Fitting a nanobody to a charged patch on an esterase

How does a protein grip a surface where charged groups, comfortable in water, sit beside small nonpolar side chains? Any charge it covers needs a partner to make up for lost water, while the nonpolar parts need a close fit. That is the problem posed by our site on an esterase from Hyphomicrobiales, and our binder is a nanobody. All structures and binding effects here are predicted by computer, and none is measured at the bench.

The target sequence, possibly one domain of the enzyme, is: MTRTLILPGFRGSFGDHWQAHWLRDDPRAVLVEQDDWERPDLDLWNARLQEVLATTDKALLVAHSLGCLLAARIASSPLAGRVKGAFLVAPCDPALTEKLHPGAIRFGALPEKRLSFPSMLVASRSDPYMQFNEARRLAAAWGSSLVDLGPQGHINVKSGFGRWPMGYRLASLLSRERGRSKSAVGAPQPTSHGAEGPSFRSPLT

The starting nanobody is: QVQLQESGGGLVQPGGSLRLSCAASGTIVSDVALGWYRQAPGKERELVASITRRGSTAYAESVEGRFTISRDNVKNTLYLQMNSLKPEDTAMYYCRDYKSKSWGQGTQVTVSS

Predicted starting complex, target first:
């Protein structure tokens, strides 16, 4: 059974946050607890996620903001093979985050290596922590499918994201894409029936 | 009450082999996830290999193909078979019980010519 690991960002995801609802709604969901949500440190957060993954056979990562950078960091870990997909919502730019919250985080540079697991990057056009063109570039670098939600702030409580049923549906698409990702890139085109829902595509270059 | 005792370290030439053991008490090795970590002087402790309760294994890229994690349920012992050792493998090696979050005391592995 695939366990869902919830990766909050700065100050955690408590109360009415969509990740808090996810924890209550999904019996497979587990919060990856961090010692200090007010002073995010990527190395400490990575160590905690590695501990959780060490006990996990298969994981889906569900991340917000700085949690997305943690998910990208784990791709370099020996435990990355246990990650079967990553649902990455509103990743933040560490430089913008530092500018908005001086001295609050120790997250280093934005990671730009291709992720070793399938991923979906959900972006907002009005995110104060990430320019949309940078989110698009990051999706291409990470090999993530890009979902454009329009002007939705930081996709948090302040921007109206309490219980978020569409988030569950988007994440379920990642499970189907994970299955197709096991196929070699450049394989014969899969048979398409032309169905159109919310469209997302893996970055192609 | 979980106690972990590492052994089997020592001095070995490059290309040599060692088998590390981690004897456990207060826990049952088949019931928990376990790991081997190493710490070289001046460096952070890093994950080398892990095994889940169901037996799924994972390895650091630097040791994949050379090291093998396993457990013996009769002896209640975790093992790390280390082949083709390199000077870069020199470190203090620790076992970890993820359920109790216990560490052993460590065993030194030194690979030098």
């Amino acid at each position: 059974m695939t366990r869902t690991l919830i990766l909050p960002g700065f100050r955690g995801s408590f109360g009415d946050h969509w990740q808090a609802h996810w924890l209550r709604d999904d019996p497979r969901a587990v919060l990856v607890e961090q010692d200090d949500w007010e002073r995010p440190d990527l190395d400490l957060w990575n160590a905690r996620l590695q501990e959780v993954l060490a006990t996990t056979d298969k994981a889906l990562l569900v991340a917000h903001s700085l949690g997305c950078l943690l998910a990208a960091r784990i791709a370099s870990s020996p435990l990355a093979g246990r990650v079967k997909g990553a649902f990455l919502v509103a990743p933040c730019d560490p430089a913008l985050t530092e500018k908005l919250h001086p001295g609050a985080i120790r997250f280093g540079a934005l990671p730009e290596k291709r992720l070793s697991f399938p991923s979906m990057l959900v972006a907002s056009r009005s995110d104060p922590y990430m320019q949309f063109n940078e989110a698009r570039r990051l999706a291409a670098a990470w090999g993530s499918s890009l979902v454009d939600l329009g002007p939705q702030g930081h996709i948090n409580v302040k921007s109206g994201f309490g219980r978020w049923p569409m988030g569950y549906r988007l994440a379920s698409l990642l499970s189907r894409e994970r299955g197709r990702s096991k196929s070699a890139v450049g394989a014969p085109q899969p048979t398409s029936h032309g169905a159109e829902g919310p469209s997302f595509r893996s970055p192609l270059t | 009450q979980v106690q972990l005792q590492e052994s089997g370290g020592g001095l070995v030439q490059p290309g040599g082999s060692l088998r590390l053991s981690c004897a456990a008490s207060g826990t049952i090795v088949s019931d928990v996830a376990l790991g081997w970590y190493r710490q070289a002087p001046g460096k952070e402790r890093e994950l080398v290999a892990s095994i889940t309760r169901r037996g799924s294994t994972a390895y650091a890229e630097s040791v994949e193909g050379r090291f093998t994690i396993s457990r013996d349920n009769v002896k209640n012992t975790l093992y790390l078979q280390m082949n083709s050792l390199k000077p870069e493998d020199t470190a203090m090696y620790y076992c970890r019980d993820y359920k109790s979050k216990s560490w052993g005391q460590g065993t030194q592995v030194t690979v030098s010519s």

The target offers E51, A54, T55 and R82 on helices, and T56, D57, P78 and L79 on loops. In the starting model, the binder's CDR2 loop meets target D57 and R82. From CDR3, R96 forms a salt bridge with target E51, and Y98 lies against target E51, A54 and T55. In CDR1, A33 rests on target T55, while framework L47 covers target P78 and L79, with A60 also against that proline. Each variant is built on the best design so far, which we call the template.

The binder with S56N, in CDR2, is a stronger predicted hit than the starting template. The serine rests against target D57 and makes a backbone hydrogen bond to target R82. Asparagine keeps that bond and adds a hydrogen bond to the backbone of D57. Its longer amide side chain probably reaches a partner that the short hydroxyl cannot. We carry N56 forward.

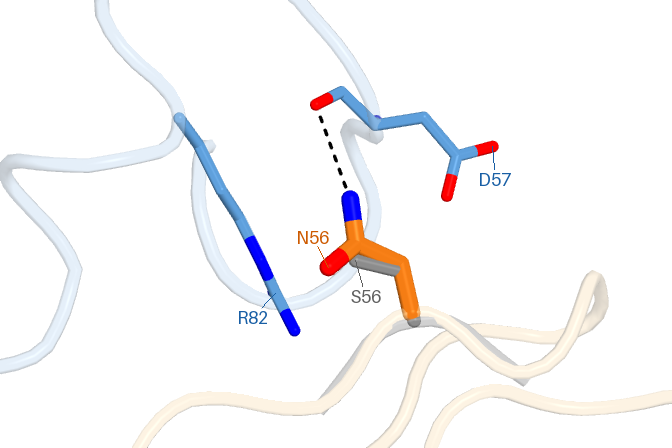
S56N beside target D57 and R82, with the old side chain gray, the new one orange and target residues blue. Each close-up shows one of several predicted models, with close polar atoms joined by dashes; the text counts only contacts that most of the models share.

Introduced into the binder, S50M/R54Y/Y98A gives a predicted affinity that is severely compromised. In the template, S50 hydrogen-bonds to target R82, R54 leans on target D57, and Y98 covers target A54 and T55. Methionine gives up the hydroxyl, tyrosine replaces a flexible cation with a ring, and alanine removes most of a packing surface. The variant cannot be placed reliably on the target, and we cannot single out a culprit.

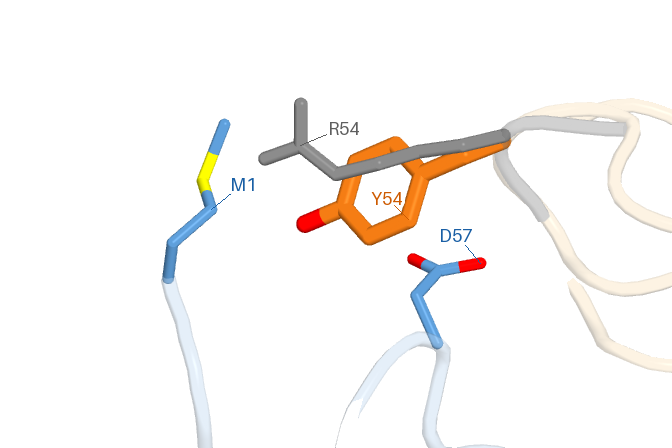
R54Y near target M1 and D57, with the variant laid onto the template's pose.

Once A58W/Y59L/K101H is in place, the binder is expected to hold the target far more loosely. The original residues only skim the site: A58 in CDR2 by target P78, L79 and R82, its neighbour Y59 by P78, and K101 in CDR3 by target E51. No dependable binding geometry emerges. Perhaps tryptophan has no room where alanine sits, though the other substitutions may matter as much.

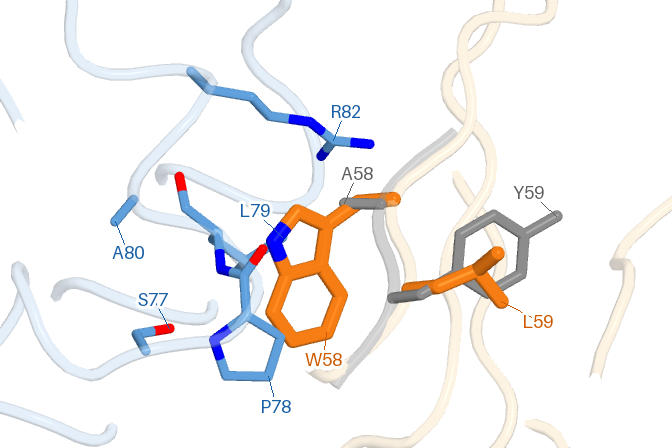
A58W and Y59L superimposed on the template's pose, near target P78, L79 and R82.

The R54E variant looks, in the model, like neither a better nor a worse binder than the template. Arginine at this CDR2 position lies against target D57, and glutamate does too, now bringing negative charges close together. We might expect a penalty, so its absence suggests that charge matters little here, possibly because water screens it. The template keeps arginine.

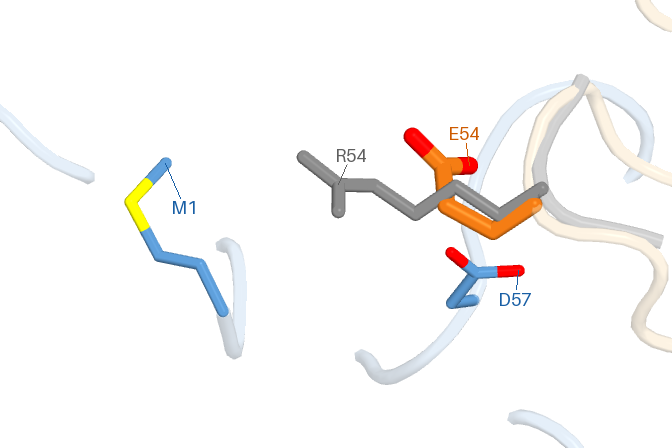
R54E with target M1 and D57.

Carrying S50N/T52R/Y59K, the binder is predicted to attach much less firmly. These CDR2 substitutions replace the serine that bonds to target R82, the threonine that bonds to and rests on target D57, and the tyrosine that brushes target P78. Arginine might seem a natural partner for aspartate, but it is far longer than threonine and could also be repelled by R82. With no trustworthy pose, that remains a guess.

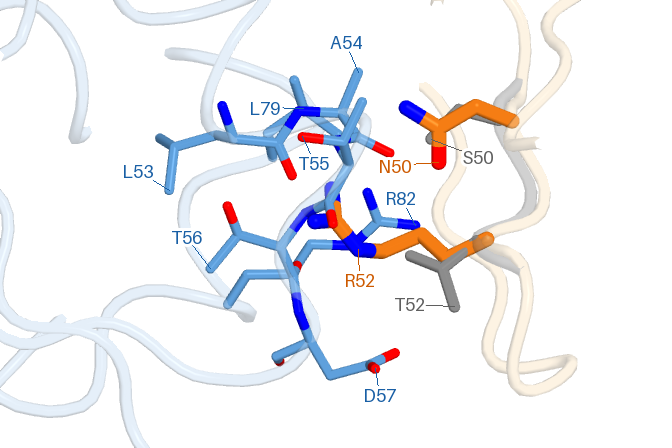
T52R and S50N laid onto the template's pose, among target A54, T55, D57, L79 and R82.

The binder with S50N/R54E/R96Y is computed to be a stronger hit than the template. Like the serine before it, N50 hydrogen-bonds to target R82, but it also bonds to the backbone of target A54 and nestles against A54 and L79. An amide can donate and accept at once, which seems to suit this spot. Binder E54 again sits against the like charge of target D57. In CDR3, Y96 trades the arginine's salt bridge with target E51 for a hydrogen bond.

Since R54E alone changes little, the gain plausibly comes from N50, Y96 or both, but no variant separates them. All three substitutions join N56 in the template.

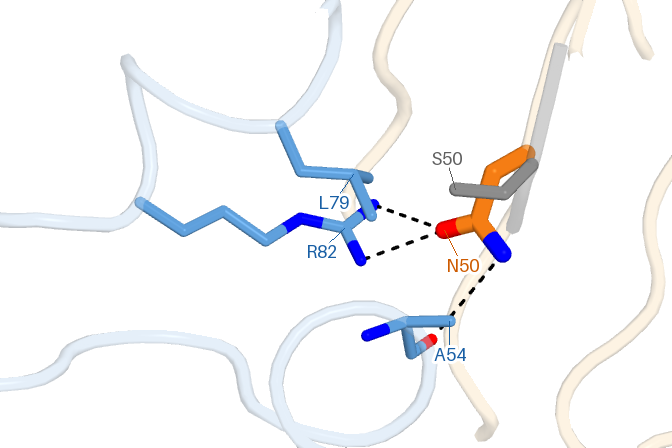
S50N with target A54, L79 and R82.

Introduced into this new template, A33V/I51M/Y98F sharply compromises the modelled affinity. Beforehand, binder A33 sits against target T55, I51 in CDR2 grazes target R82, and Y98 lies over target A54 and T55. Afterwards, the complex has no well-defined arrangement. Branched valine may crowd T55, methionine may disturb the support of CDR2, or the tyrosine hydroxyl may be missed. The template stands.

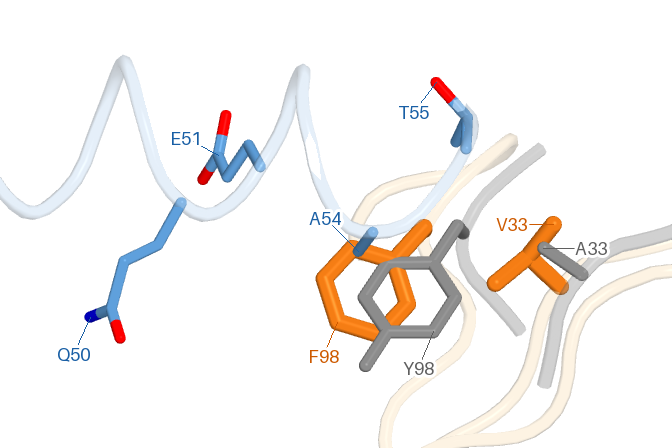
Y98F and A33V with target Q50, E51, A54 and T55.

Once V32I is made, the binder is predicted to bind about as before. Neither valine nor isoleucine at this CDR1 position keeps a lasting contact with the target, so the extra carbon presumably has nothing there to grip. We stay with valine.

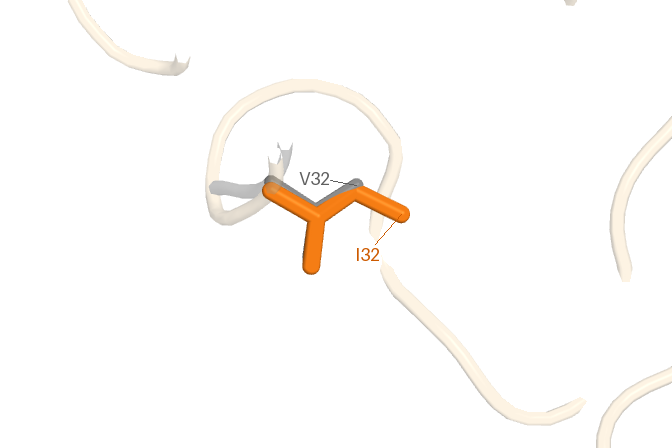
V32I, with no target residue near enough to draw.

The T57L/Y98W/K101N variant looks like a far worse binder than the template in the prediction. Binder T57, in CDR2, and K101 are only marginally in touch with target R82 and E51, respectively, whereas Y98 sits directly on target A54 and T55. The larger tryptophan ring may fit that helix poorly, and asparagine removes a positive charge near E51. The variant's placement is too uncertain to check either idea.

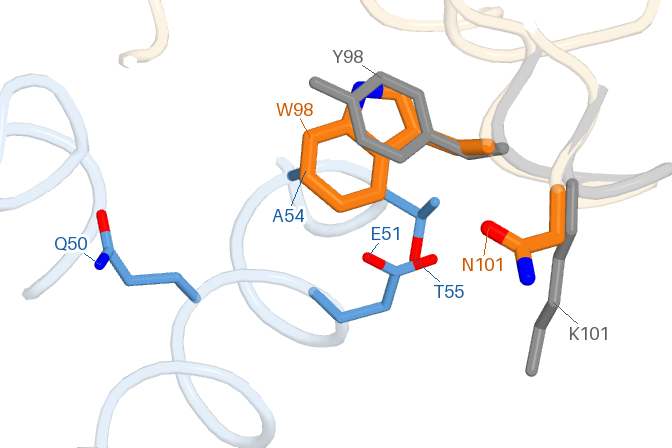
Y98W and K101N overlaid on the template's pose, beside target Q50, E51, A54 and T55.

Carrying I28T, the binder is expected to attach with roughly equal firmness. This CDR1 position has no steady partner on the target, whether its side chain is nonpolar or polar. Elsewhere, binder N56 exchanges its hydrogen bond to the backbone of target D57 for one to the side chain, apparently an even trade. The template is unchanged.

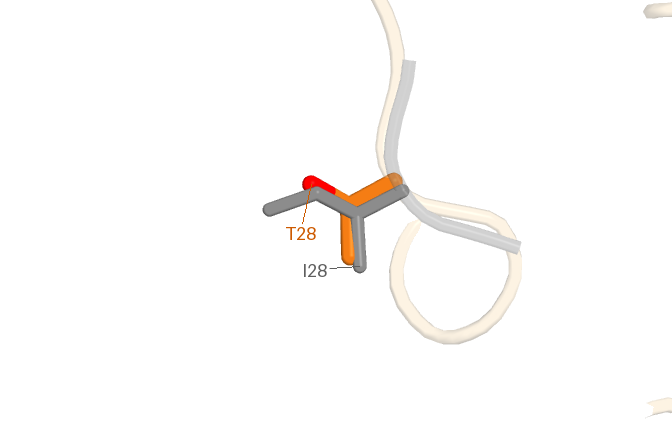
I28T, with no target residue within drawing distance.

The binder with T52N/Y96R/Y98V is a much weaker predicted hit than the template. It replaces the threonine bonded to target D57, the tyrosine bonded to target E51 and the ring over target A54 and T55, and no convincing complex results. Arginine at binder position 96 is compatible with the earlier templates, so suspicion leans toward T52N or Y98V, each of which reshapes a side chain lying directly on the target.

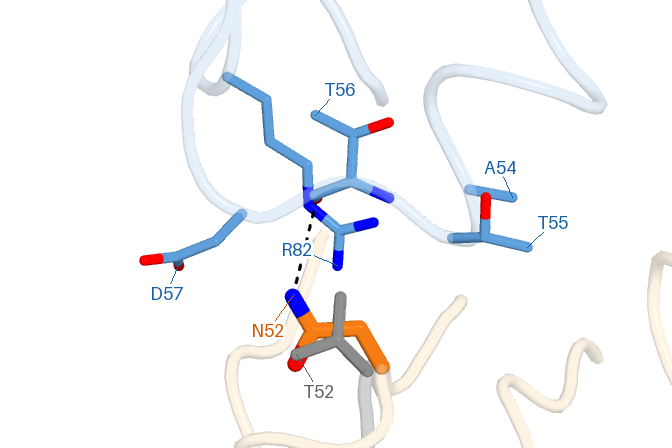
T52N with target A54, T55, T56, D57 and R82.

Introduced alone, Y59W gives a computed affinity that is badly compromised. Tyrosine and tryptophan both merely brush target P78, but binder N56 loses its hydrogen bond to the backbone of target D57. The bulkier ring may shift CDR2 and so disturb a contact farther along the loop. A residue can evidently matter while hardly touching the target, and we keep Y59.

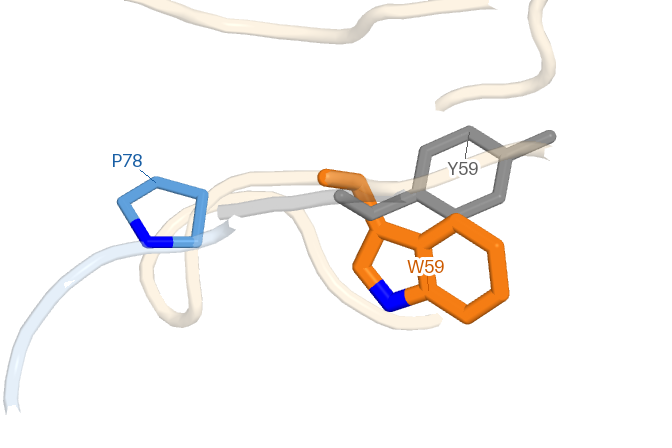
Y59W beside target P78.

With K101R in place, the modelled binder holds the target much as before. The lysine has only a glancing contact with target E51, and arginine keeps the positive charge without finding a steady partner. There seems to be little contact to lose in this template, and lysine stays.

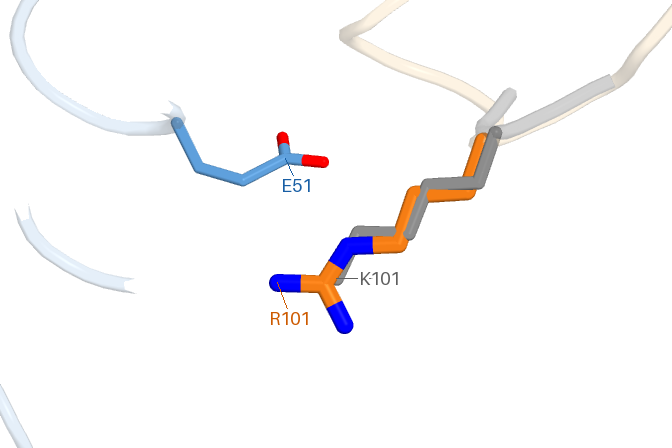
K101R near target E51.

The N50S/T52S/Y98F variant looks, by computation, like a far worse binder than the template. Each substitution seems mild. Yet the binder gives up the amide that links target A54 and R82, a methyl group beside target D57, and the hydroxyl of the ring over target A54 and T55. It no longer settles into a credible pose. Small losses at central positions may add up, although we cannot assign their shares.

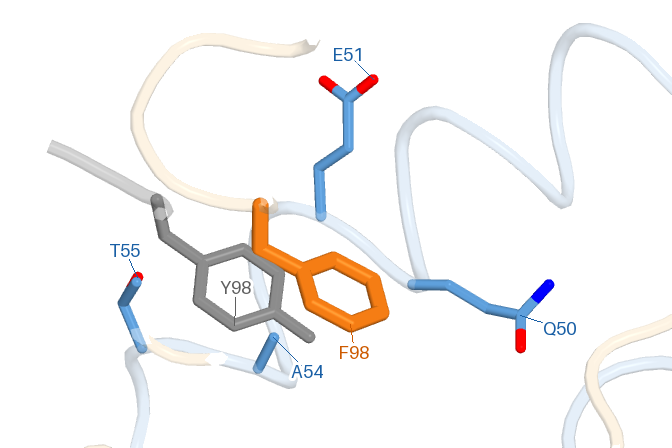
Y98F with target Q50, E51, A54 and T55.

Carrying Y59N, the binder is predicted to attach less firmly. Asparagine grazes target P78 just as tyrosine does, so the contacts do not explain the loss. Since both a larger and a smaller side chain do worse, tyrosine may be the size that supports this end of CDR2, and it remains in the template.

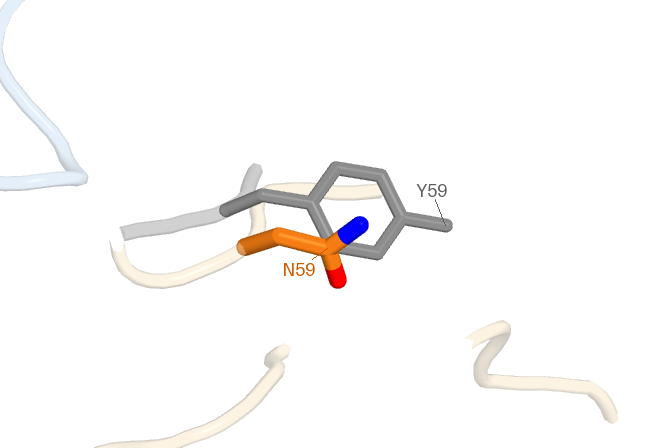
Y59N, with no target residue close enough to show.

The binder with Y98P is a weaker hit than the template in the model. Proline still lies against target A54 and T55, so the partners are unchanged. Its small ring offers less surface, however, and restricts the CDR3 backbone, either of which could account for the decline. We keep tyrosine.

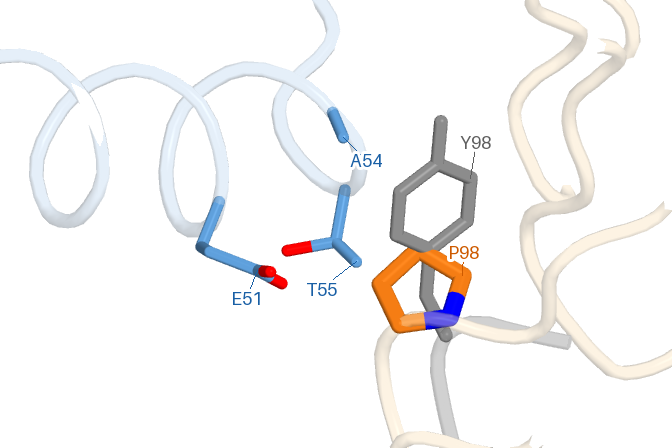
Y98P with target E51, A54 and T55.

Introduced together, I28T/V32I/R53S gives a predicted affinity that is improved. None of these residues, the first two in CDR1 and the third in CDR2, holds a steady target contact before or after. Binder N56 moves its hydrogen bond from the backbone to the side chain of target D57, but it also does so with I28T alone, without benefit. The contacts therefore leave the gain unexplained. Because I28T and V32I are each about neutral, R53S or the combination may help the loops settle. We keep all three.

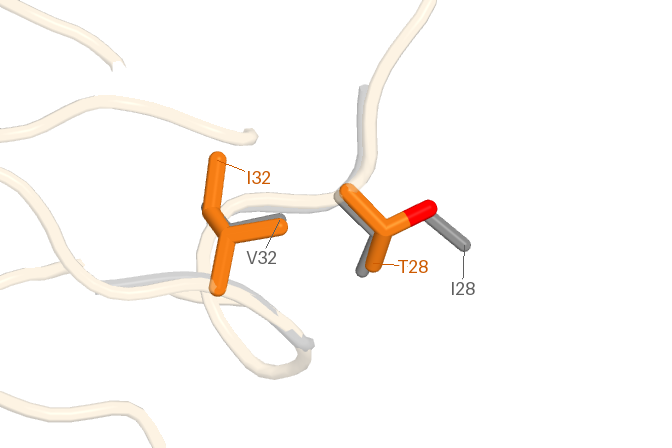
I28T and V32I, with no target residue near enough to appear.

This is the best design overall. It carries I28T/V32I/S50N/R53S/R54E/S56N/R96Y, has a confidently modelled interface, and is predicted to bind far better than the starting nanobody.

Its sequence is: QVQLQESGGGLVQPGGSLRLSCAASGTTVSDIALGWYRQAPGKERELVANITSEGNTAYAESVEGRFTISRDNVKNTLYLQMNSLKPEDTAMYYCYDYKSKSWGQGTQVTVSS

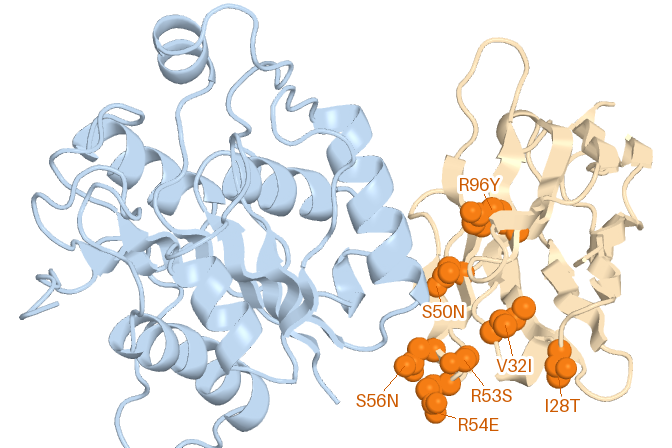
The whole final complex, with the target pale blue, the binder pale orange and side chains that differ from the start as orange spheres.

So what does this target want from a binder? The predictions favor compact, neutral hydrogen-bonding side chains in CDR2: asparagine at 50 to link the target's A54 backbone with R82, threonine at 52 against target D57, and asparagine at 56 to engage D57 while keeping a backbone bond to R82. In CDR3 they favor polar partners for target E51, which in the final model takes a hydrogen bond from Y96 and a salt bridge from K101. Nonpolar contact surrounds these bonds, with the binder's Y98 ring over target A54 and T55, small A33 against T55, and L47 on target P78 and L79.

The predictions argue against replacing binder Y59, despite its slight contact, and against proline at 98. Every combination that alters binder T52 or Y98 fares much worse, though the blame cannot be divided. Matching charges seems less important than we might expect, since binder position 54 tolerates either sign beside target D57. What the models favor most on this charged patch is a close fit with well-placed amides and hydroxyls.